# Designing a nanobody against a Microbacterium excisionase family protein

The target was an excisionase family DNA binding protein from Microbacterium, possibly a single domain of it. The binding site combined strands, a helix and neighbouring loops, with hydrophobic patches set among charged side chains.

Target sequence: MTNTSTGKANADERRLLTPAEVAAKLGVTENALAIWRYYRRGPNFFKLGRAVRYDALEVEQFKEDNAQICRHDIRNLRRR

Starting nanobody: QVQLVESGGGLVQAGGSLRLSCAASGSISNIISMGWYRQAPGKQREVVATSYIDGNINYADSVKGRFTISRDNDKNTVDLQMNNLKPEDTADYYCRAALLVSELYYLSYWGQGTQVTVSS

The predicted pose of the binder on its target:
């Protein structure tokens, strides 16, 4: 992905992720992801109308910041 | 088409402050987020701060408490106030706007970048 021109976008940068897609990327259930949203933990999200959406770039940054996510220790996840 | 123009970069001593500004022009009615990314030499680009259309704001952990993003919808600008700057904040800073094209797709537009150098 080039940052200095109207270069070629790839599909990942052009997609708003749904909770299902984020859960799959992080290896968690959608229910776990919803709990993270309630407690303001996990990847940042925003609302587009009624829908919860995630910016793919910020989800990837979350993954890099939390490279080893313990599946049973949600208290250690990075907050927004 | 959207154009993004950054300003405000420069050389500053550690502990100092800078304010970056980014102005968006063109077909801007569908912007769903504006924000700042940075890339240091030899490193991957990383998110610094994002302001979303619903009012949510995200900051990278490394800048929380020191950087503040603000948006002026009348001028279609997004600013980044950077306080207590550290040498590790040295990077090219890029304004980014995400424009919605459908329920699940957006286009990212990027500015040309502005250099911030923090000397010790």
């Amino acid at each position: 992905m080039t940052n200095t021109s109207t270069g070629k976008a790839n599909a990942d940068e052009r997609r708003l992720l749904t909770p299902a897609e984020v859960a799959a990327k992080l290896g968690v259930t959608e229910n776990a992801l919803a709990i993270w949203r309630y407690y303001r933990r996990g990847p940042n999200f925003f609302k587009l109308g009624r829908a919860v959406r995630y910016d793919a770039l910020e989800v990837e940054q979350f993954k890099e910041d939390n490279a080893q996510i313990c599946r049973h220790d949600i208290r250690n996840l990075r907050r927004r | 088409q959207v154009q993004l123009v950054e300003s405000g970069g420069g050389l500053v001593q550690a502990g100092g402050s800078l304010r970056l500004s980014c102005a968006a022009s063109g077909s801007i009615s569908n912007i769903i987020s504006m924000g700042w990314y940075r890339q240091a030499p030899g490193k991957q680009r990383e998110v610094v701060a994002t302001s979303y259309i619903d009012g949510n704001i995200n900051y990278a952990d490394s800048v929380k408490g020191r950087f503040t993003i603000s948006r002026d919808n009348d001028k279609n600008t997004v600013d980044l106030q950077m306080n207590n700057l550290k040498p590790e904040d040295t990077a090219d800073y890029y304004c980014r706007a995400a424009l919605l094209v459908s329920e699940l797709y957006y286009l990212s537009y990027w500015g040309q970048g502005t250099q911030v150098t923090v000397s010790s």

Numbering runs sequentially along each chain, without an antibody scheme. All structures and outcomes here were computed, and binding was never measured. Each candidate was made by substitution in the binder and compared with the best design so far.

## Candidate 1

Changing leucine 104 to isoleucine in CDR3 left predicted binding essentially unchanged. Both residues formed a backbone-to-backbone hydrogen bond with target Leu16, which either isomer can supply. Binder Leu100 also gained contact with that leucine, but the starting design was kept.

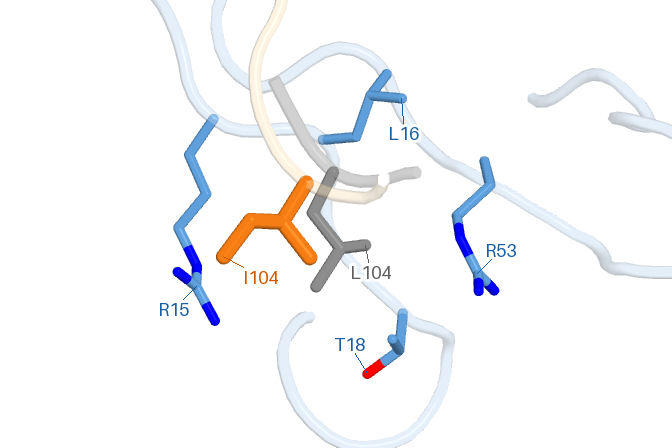
Leucine 104 to isoleucine near target Arg15, Leu16, Thr18 and Arg53, with the old side chain gray, the new one orange and target residues blue. Only one of the repeated predictions is pictured each time, with dashes for its possible hydrogen bonds; the description keeps to bonds found in a majority of the models.

## Candidate 2

Tyrosine 52 to glutamate, in CDR2, was predicted to impair binding. The tyrosine had rested against target Phe46 and hydrogen-bonded to target Glu58. The variant could not be placed reliably, so the cause is uncertain, though removing a ring and putting one acid near another would plausibly both hurt.

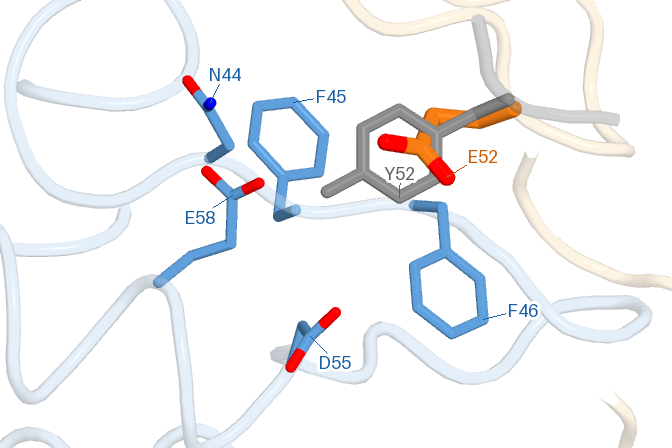
Tyrosine 52 to glutamate, with target Phe46, Asp55 and Glu58.

## Candidate 3

Aspartate 54 to glutamate, also in CDR2, brought a predicted loss. The hydrogen bond to the backbone of target Lys47 survived, but packing shifted from target Phe46 to that lysine. The shorter acid probably fitted this spot more closely.

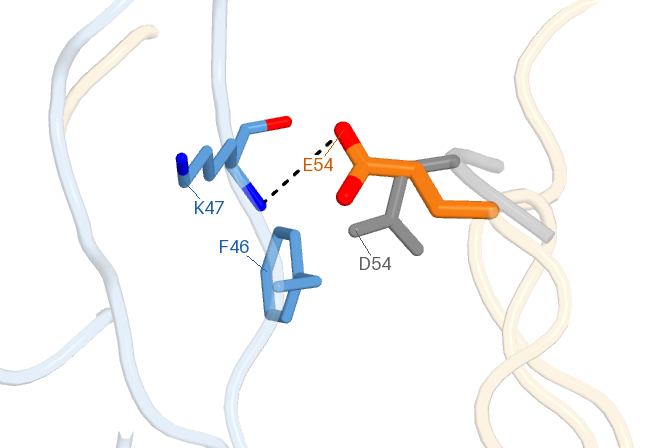
Aspartate 54 to glutamate beside target Phe46 and Lys47.

## Candidate 4

Serine 108 to glycine, in CDR3, was predicted to improve binding and was carried forward. Serine had made no lasting contact, whereas glycine formed a backbone-to-backbone hydrogen bond with target Asp12. Binder Arg96 switched its salt bridge from target Asp55 to Asp12 and met target Leu57, though it also neared the like charge of target Arg14. Glycine's small size and flexibility may have let the loop settle against the strand.

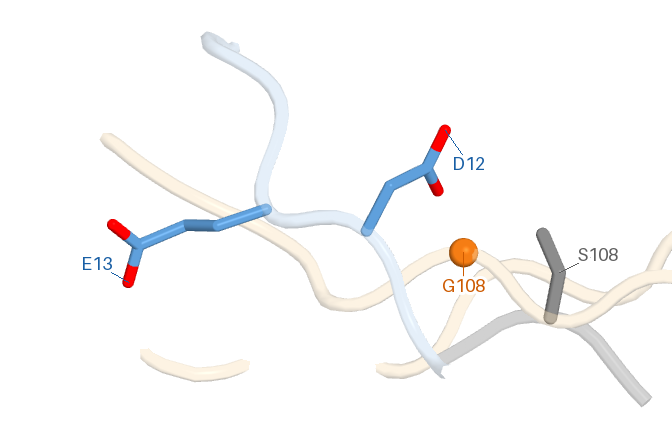
Serine 108 to glycine beside target Asp12 and Glu13.

## Candidate 5

Arginine 96 to tryptophan, in CDR3, caused a large predicted loss. The ring still touched target Leu57 but could not replace the salt bridge to target Asp12. Binder Trp110 lost its hold on target Leu57, and binder Asp54 its packing on target Lys47. Removing the positive charge near target Arg14 evidently did not compensate.

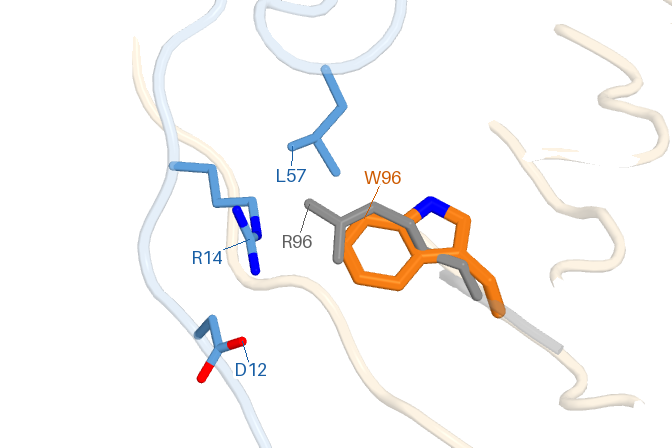
Arginine 96 to tryptophan among target Asp12, Arg14 and Leu57.

## Candidate 6

With leucine 107 changed to glycine in CDR3, the design was expected to be a much weaker binder. Leucine had lain against target Ala11 and Glu13, which glycine only grazed, and binder Arg96 swung from target Asp12 back to Asp55. The leucine side chain probably helped anchor this stretch of the loop.

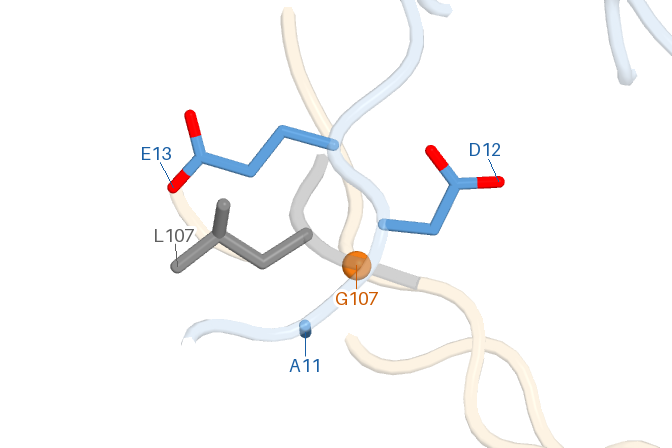
Leucine 107 to glycine, with target Ala11, Asp12 and Glu13.

## Candidate 7

Arginine 96 to phenylalanine was inferior by the score. The salt bridge to target Asp12 vanished and the ring scarcely reached target Leu57. Binder Tyr105 and Trp110 also lost packing on target Arg15 and Leu57, respectively. Both aromatic replacements suggested that this position benefited from a positive charge.

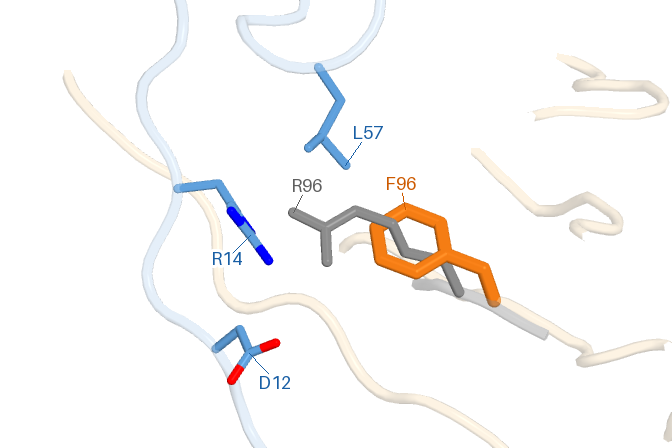
Arginine 96 to phenylalanine among target Asp12, Arg14 and Leu57.

## Candidate 8

Glycine 108 to tyrosine was predicted to impair binding severely. Glycine had bonded to the backbone of target Asp12, but the variant gave no dependable pose to compare. Crowding by the large ring is a reasonable guess.

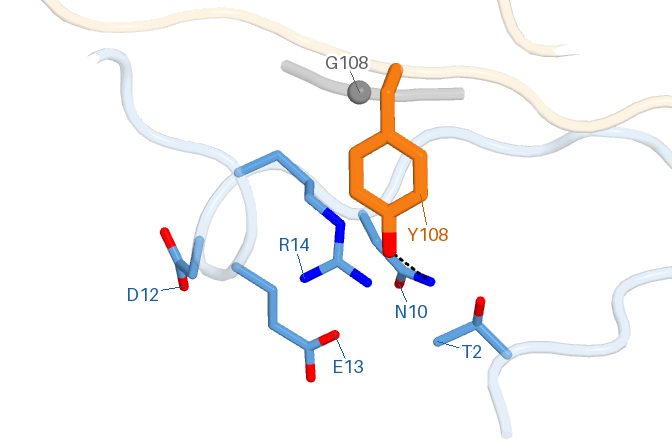
Glycine 108 to tyrosine near target Asp12, Glu13 and Arg14.

## Candidate 9

Threonine 50 to alanine, in CDR2, gave a predicted loss. The threonine hydroxyl had hydrogen-bonded to target Glu58. Alanine has no such donor and hardly met the glutamate, which likely explains the result.

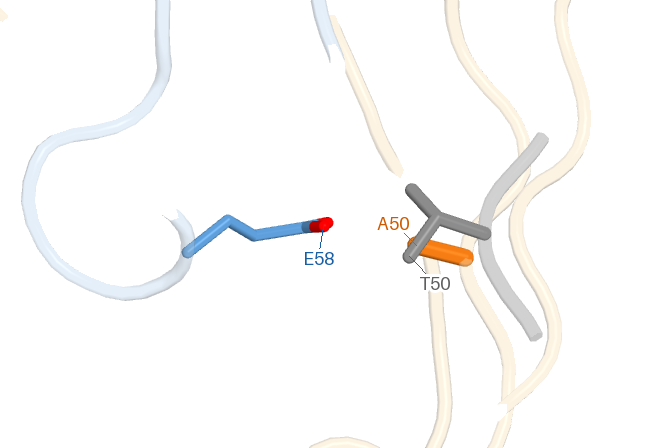
Threonine 50 to alanine beside target Glu58.

## Candidate 10

Glycine 108 to asparagine was expected to make a weaker binder. The backbone bond to target Asp12 remained, but binder Arg96 left target Asp12 and Leu57 and returned to Asp55. That backbone bond alone therefore seemed insufficient to explain glycine's advantage.

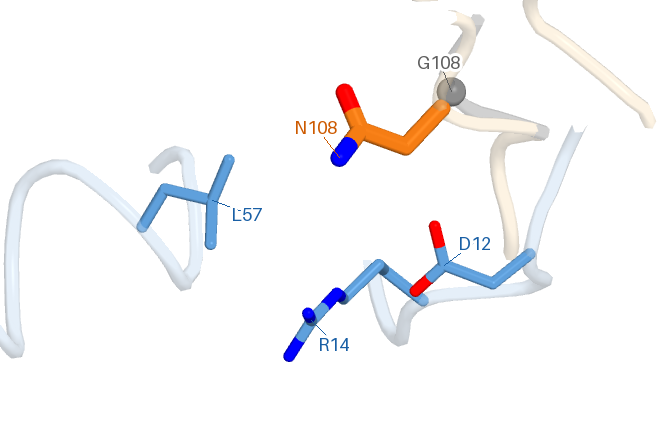
Glycine 108 to asparagine, with target Asp12, Arg14 and Leu57.

## Candidate 11

Leucine 104 to tyrosine and tyrosine 105 to alanine, made together in CDR3, produced a predicted gain, and both were kept. Binder Tyr104 retained the backbone bond to target Leu16, and added packing on target Thr18 and a backbone-mediated hydrogen bond to target Arg15. Binder Ala105 only brushed the strand where tyrosine had covered target Glu13 and Arg15. The ring may have been better placed at 104, but neither substitution was tested alone.

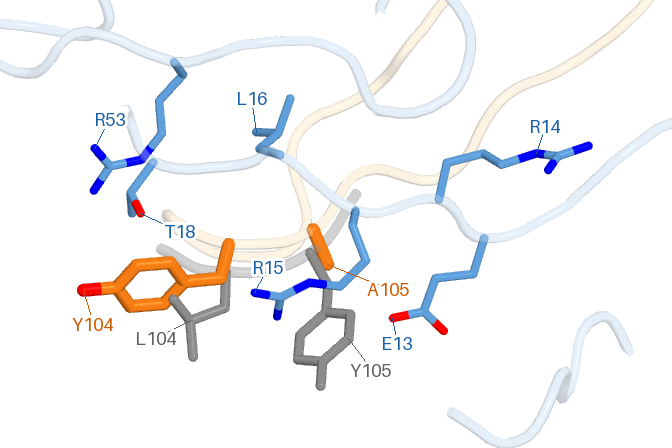
Leucine 104 to tyrosine and tyrosine 105 to alanine, with target Glu13, Arg15, Leu16 and Thr18.

## Candidate 12

Alanine 105 to tyrosine combined with glycine 108 to aspartate was far inferior by the score. Binder Tyr105 regained its packing on target Glu13 and Arg15 and hydrogen-bonded to the latter. Binder Asp108 kept the backbone bond to target Asp12 and formed a salt bridge with target Arg14. Yet binder Arg96 again abandoned target Asp12 and Leu57 for Asp55. This echoed the asparagine variant, although the blame cannot be divided between the two substitutions.

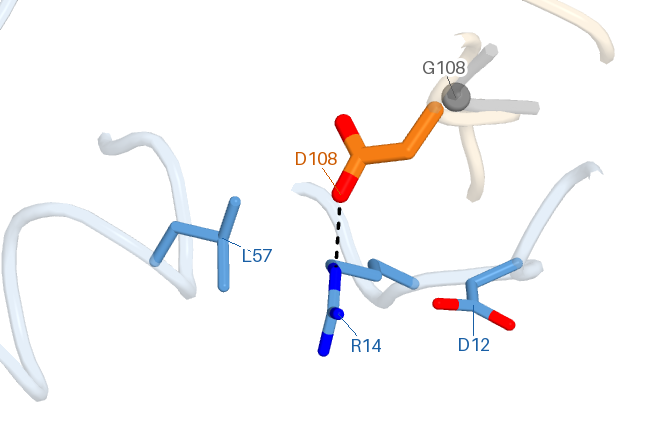
Glycine 108 to aspartate, with target Asp12, Arg14 and Leu57.

## Candidate 13

Tyrosine 106 to valine, in CDR3, led to a large predicted loss. Valine preserved the backbone bond to target Arg14 and packing on target Arg14 and Leu16, but lost both the packing and the hydrogen bond to target Asp55. Binder Ile32 also slipped off target Leu16. The tyrosine's reach and hydroxyl apparently tied these parts of the site together.

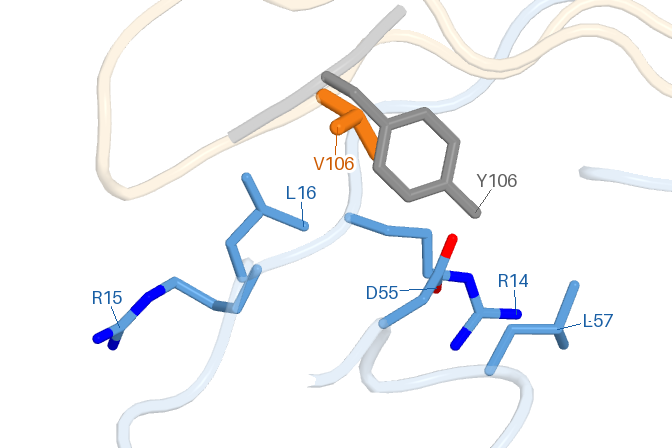
Tyrosine 106 to valine among target Arg14, Leu16 and Asp55.

## Candidate 14

Tyrosine 52 to aspartate was predicted to impair binding greatly. As with glutamate, no trustworthy pose emerged. An acid seemed a poor replacement for a ring that met target Phe46 and donated a hydrogen bond to target Glu58.

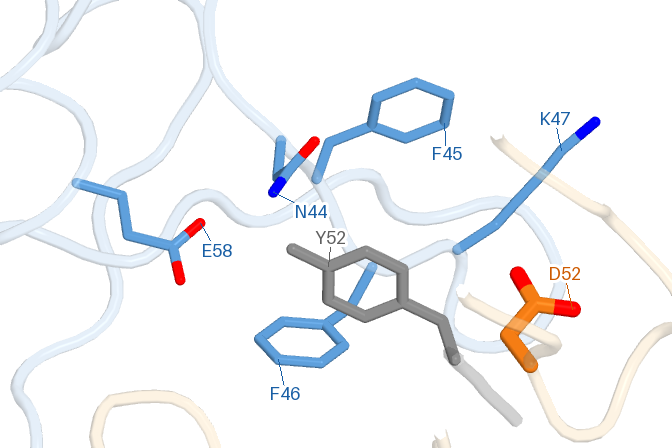
Tyrosine 52 to aspartate near target Phe46, Lys47 and Glu58.

## Candidate 15

Tyrosine 52 to phenylalanine, together with serine 102 to aspartate in CDR3, gave a predicted loss. Phenylalanine packed against target Phe46 and Glu58 but could not hydrogen-bond to the glutamate. Binder position 102 skimmed target Leu16 before and after, while binder Tyr104 lost its bond to target Arg15. The missing hydroxyl is a plausible cause, but it was not isolated.

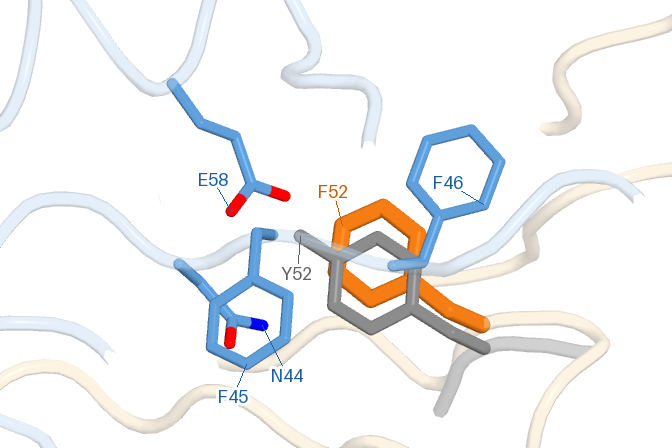
Tyrosine 52 to phenylalanine, with target Phe46 and Glu58.

## Candidate 16

Asparagine 58 to tyrosine, in CDR2, was superior by the score and was retained. Asparagine had touched target Asn44. Tyrosine extended that contact to target Phe45 and hydrogen-bonded to its backbone, as binder Asn56 lost its own bond there. The broader packing presumably outweighed this exchange and the loss of binder Tyr104's bond to target Arg15.

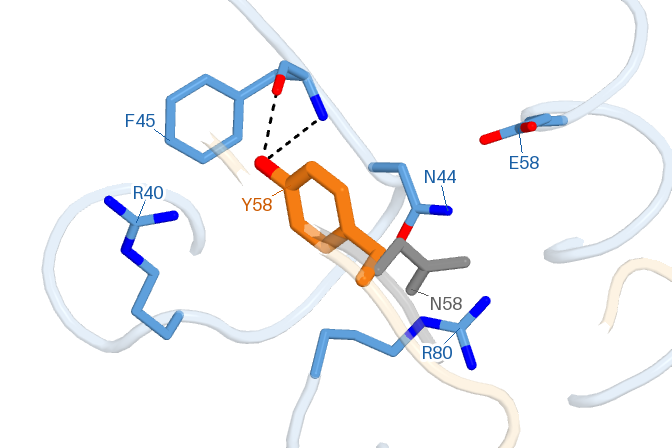
Asparagine 58 to tyrosine near target Arg40, Asn44 and Phe45.

## What this target wants

Candidate 16 was the best design overall, with a confidently modelled interface and far better predicted binding than the start. It carried asparagine 58 to tyrosine, leucine 104 to tyrosine, tyrosine 105 to alanine and serine 108 to glycine.

Final nanobody: QVQLVESGGGLVQAGGSLRLSCAASGSISNIISMGWYRQAPGKQREVVATSYIDGNIYYADSVKGRFTISRDNDKNTVDLQMNNLKPEDTADYYCRAALLVSEYAYLGYWGQGTQVTVSS

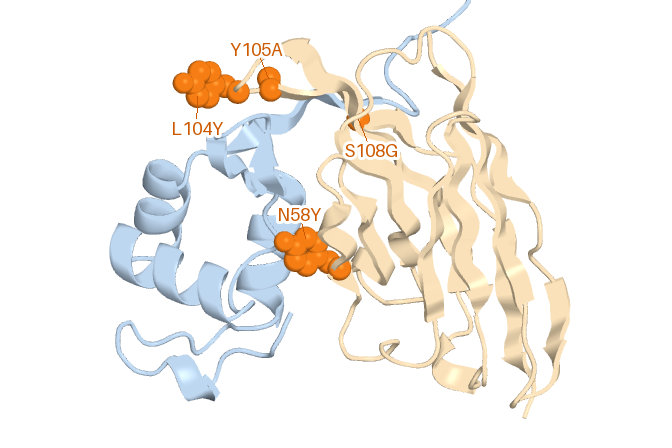
The final complex, with the target pale blue, the binder pale orange and side chains that differ from the start shown as orange spheres.

The predictions favored a CDR3 running along the target's strand, with binder positions 104, 106, 108 and 110 pairing backbone to backbone with target Leu16, Arg14, Asp12 and Asn10. Within that loop, they preferred tyrosine at 106 to reach target Asp55, leucine at 107 for packing, glycine at 108, and arginine at 96 to pair with target Asp12. Tyr104 and Ala105 were supported only as a pair.

In CDR2, the predictions favored tyrosines at 52 and 58 against target Phe46 and Phe45, hydroxyl donors at 50 and probably 52 for target Glu58, and the short aspartate at 54. Binder Tyr37 and Trp110 covered target Leu57, although neither was varied.

The models argued against acids at binder position 52, aromatic rings at 96, side chains at 108, and trimming the side chains at 50, 106 or 107.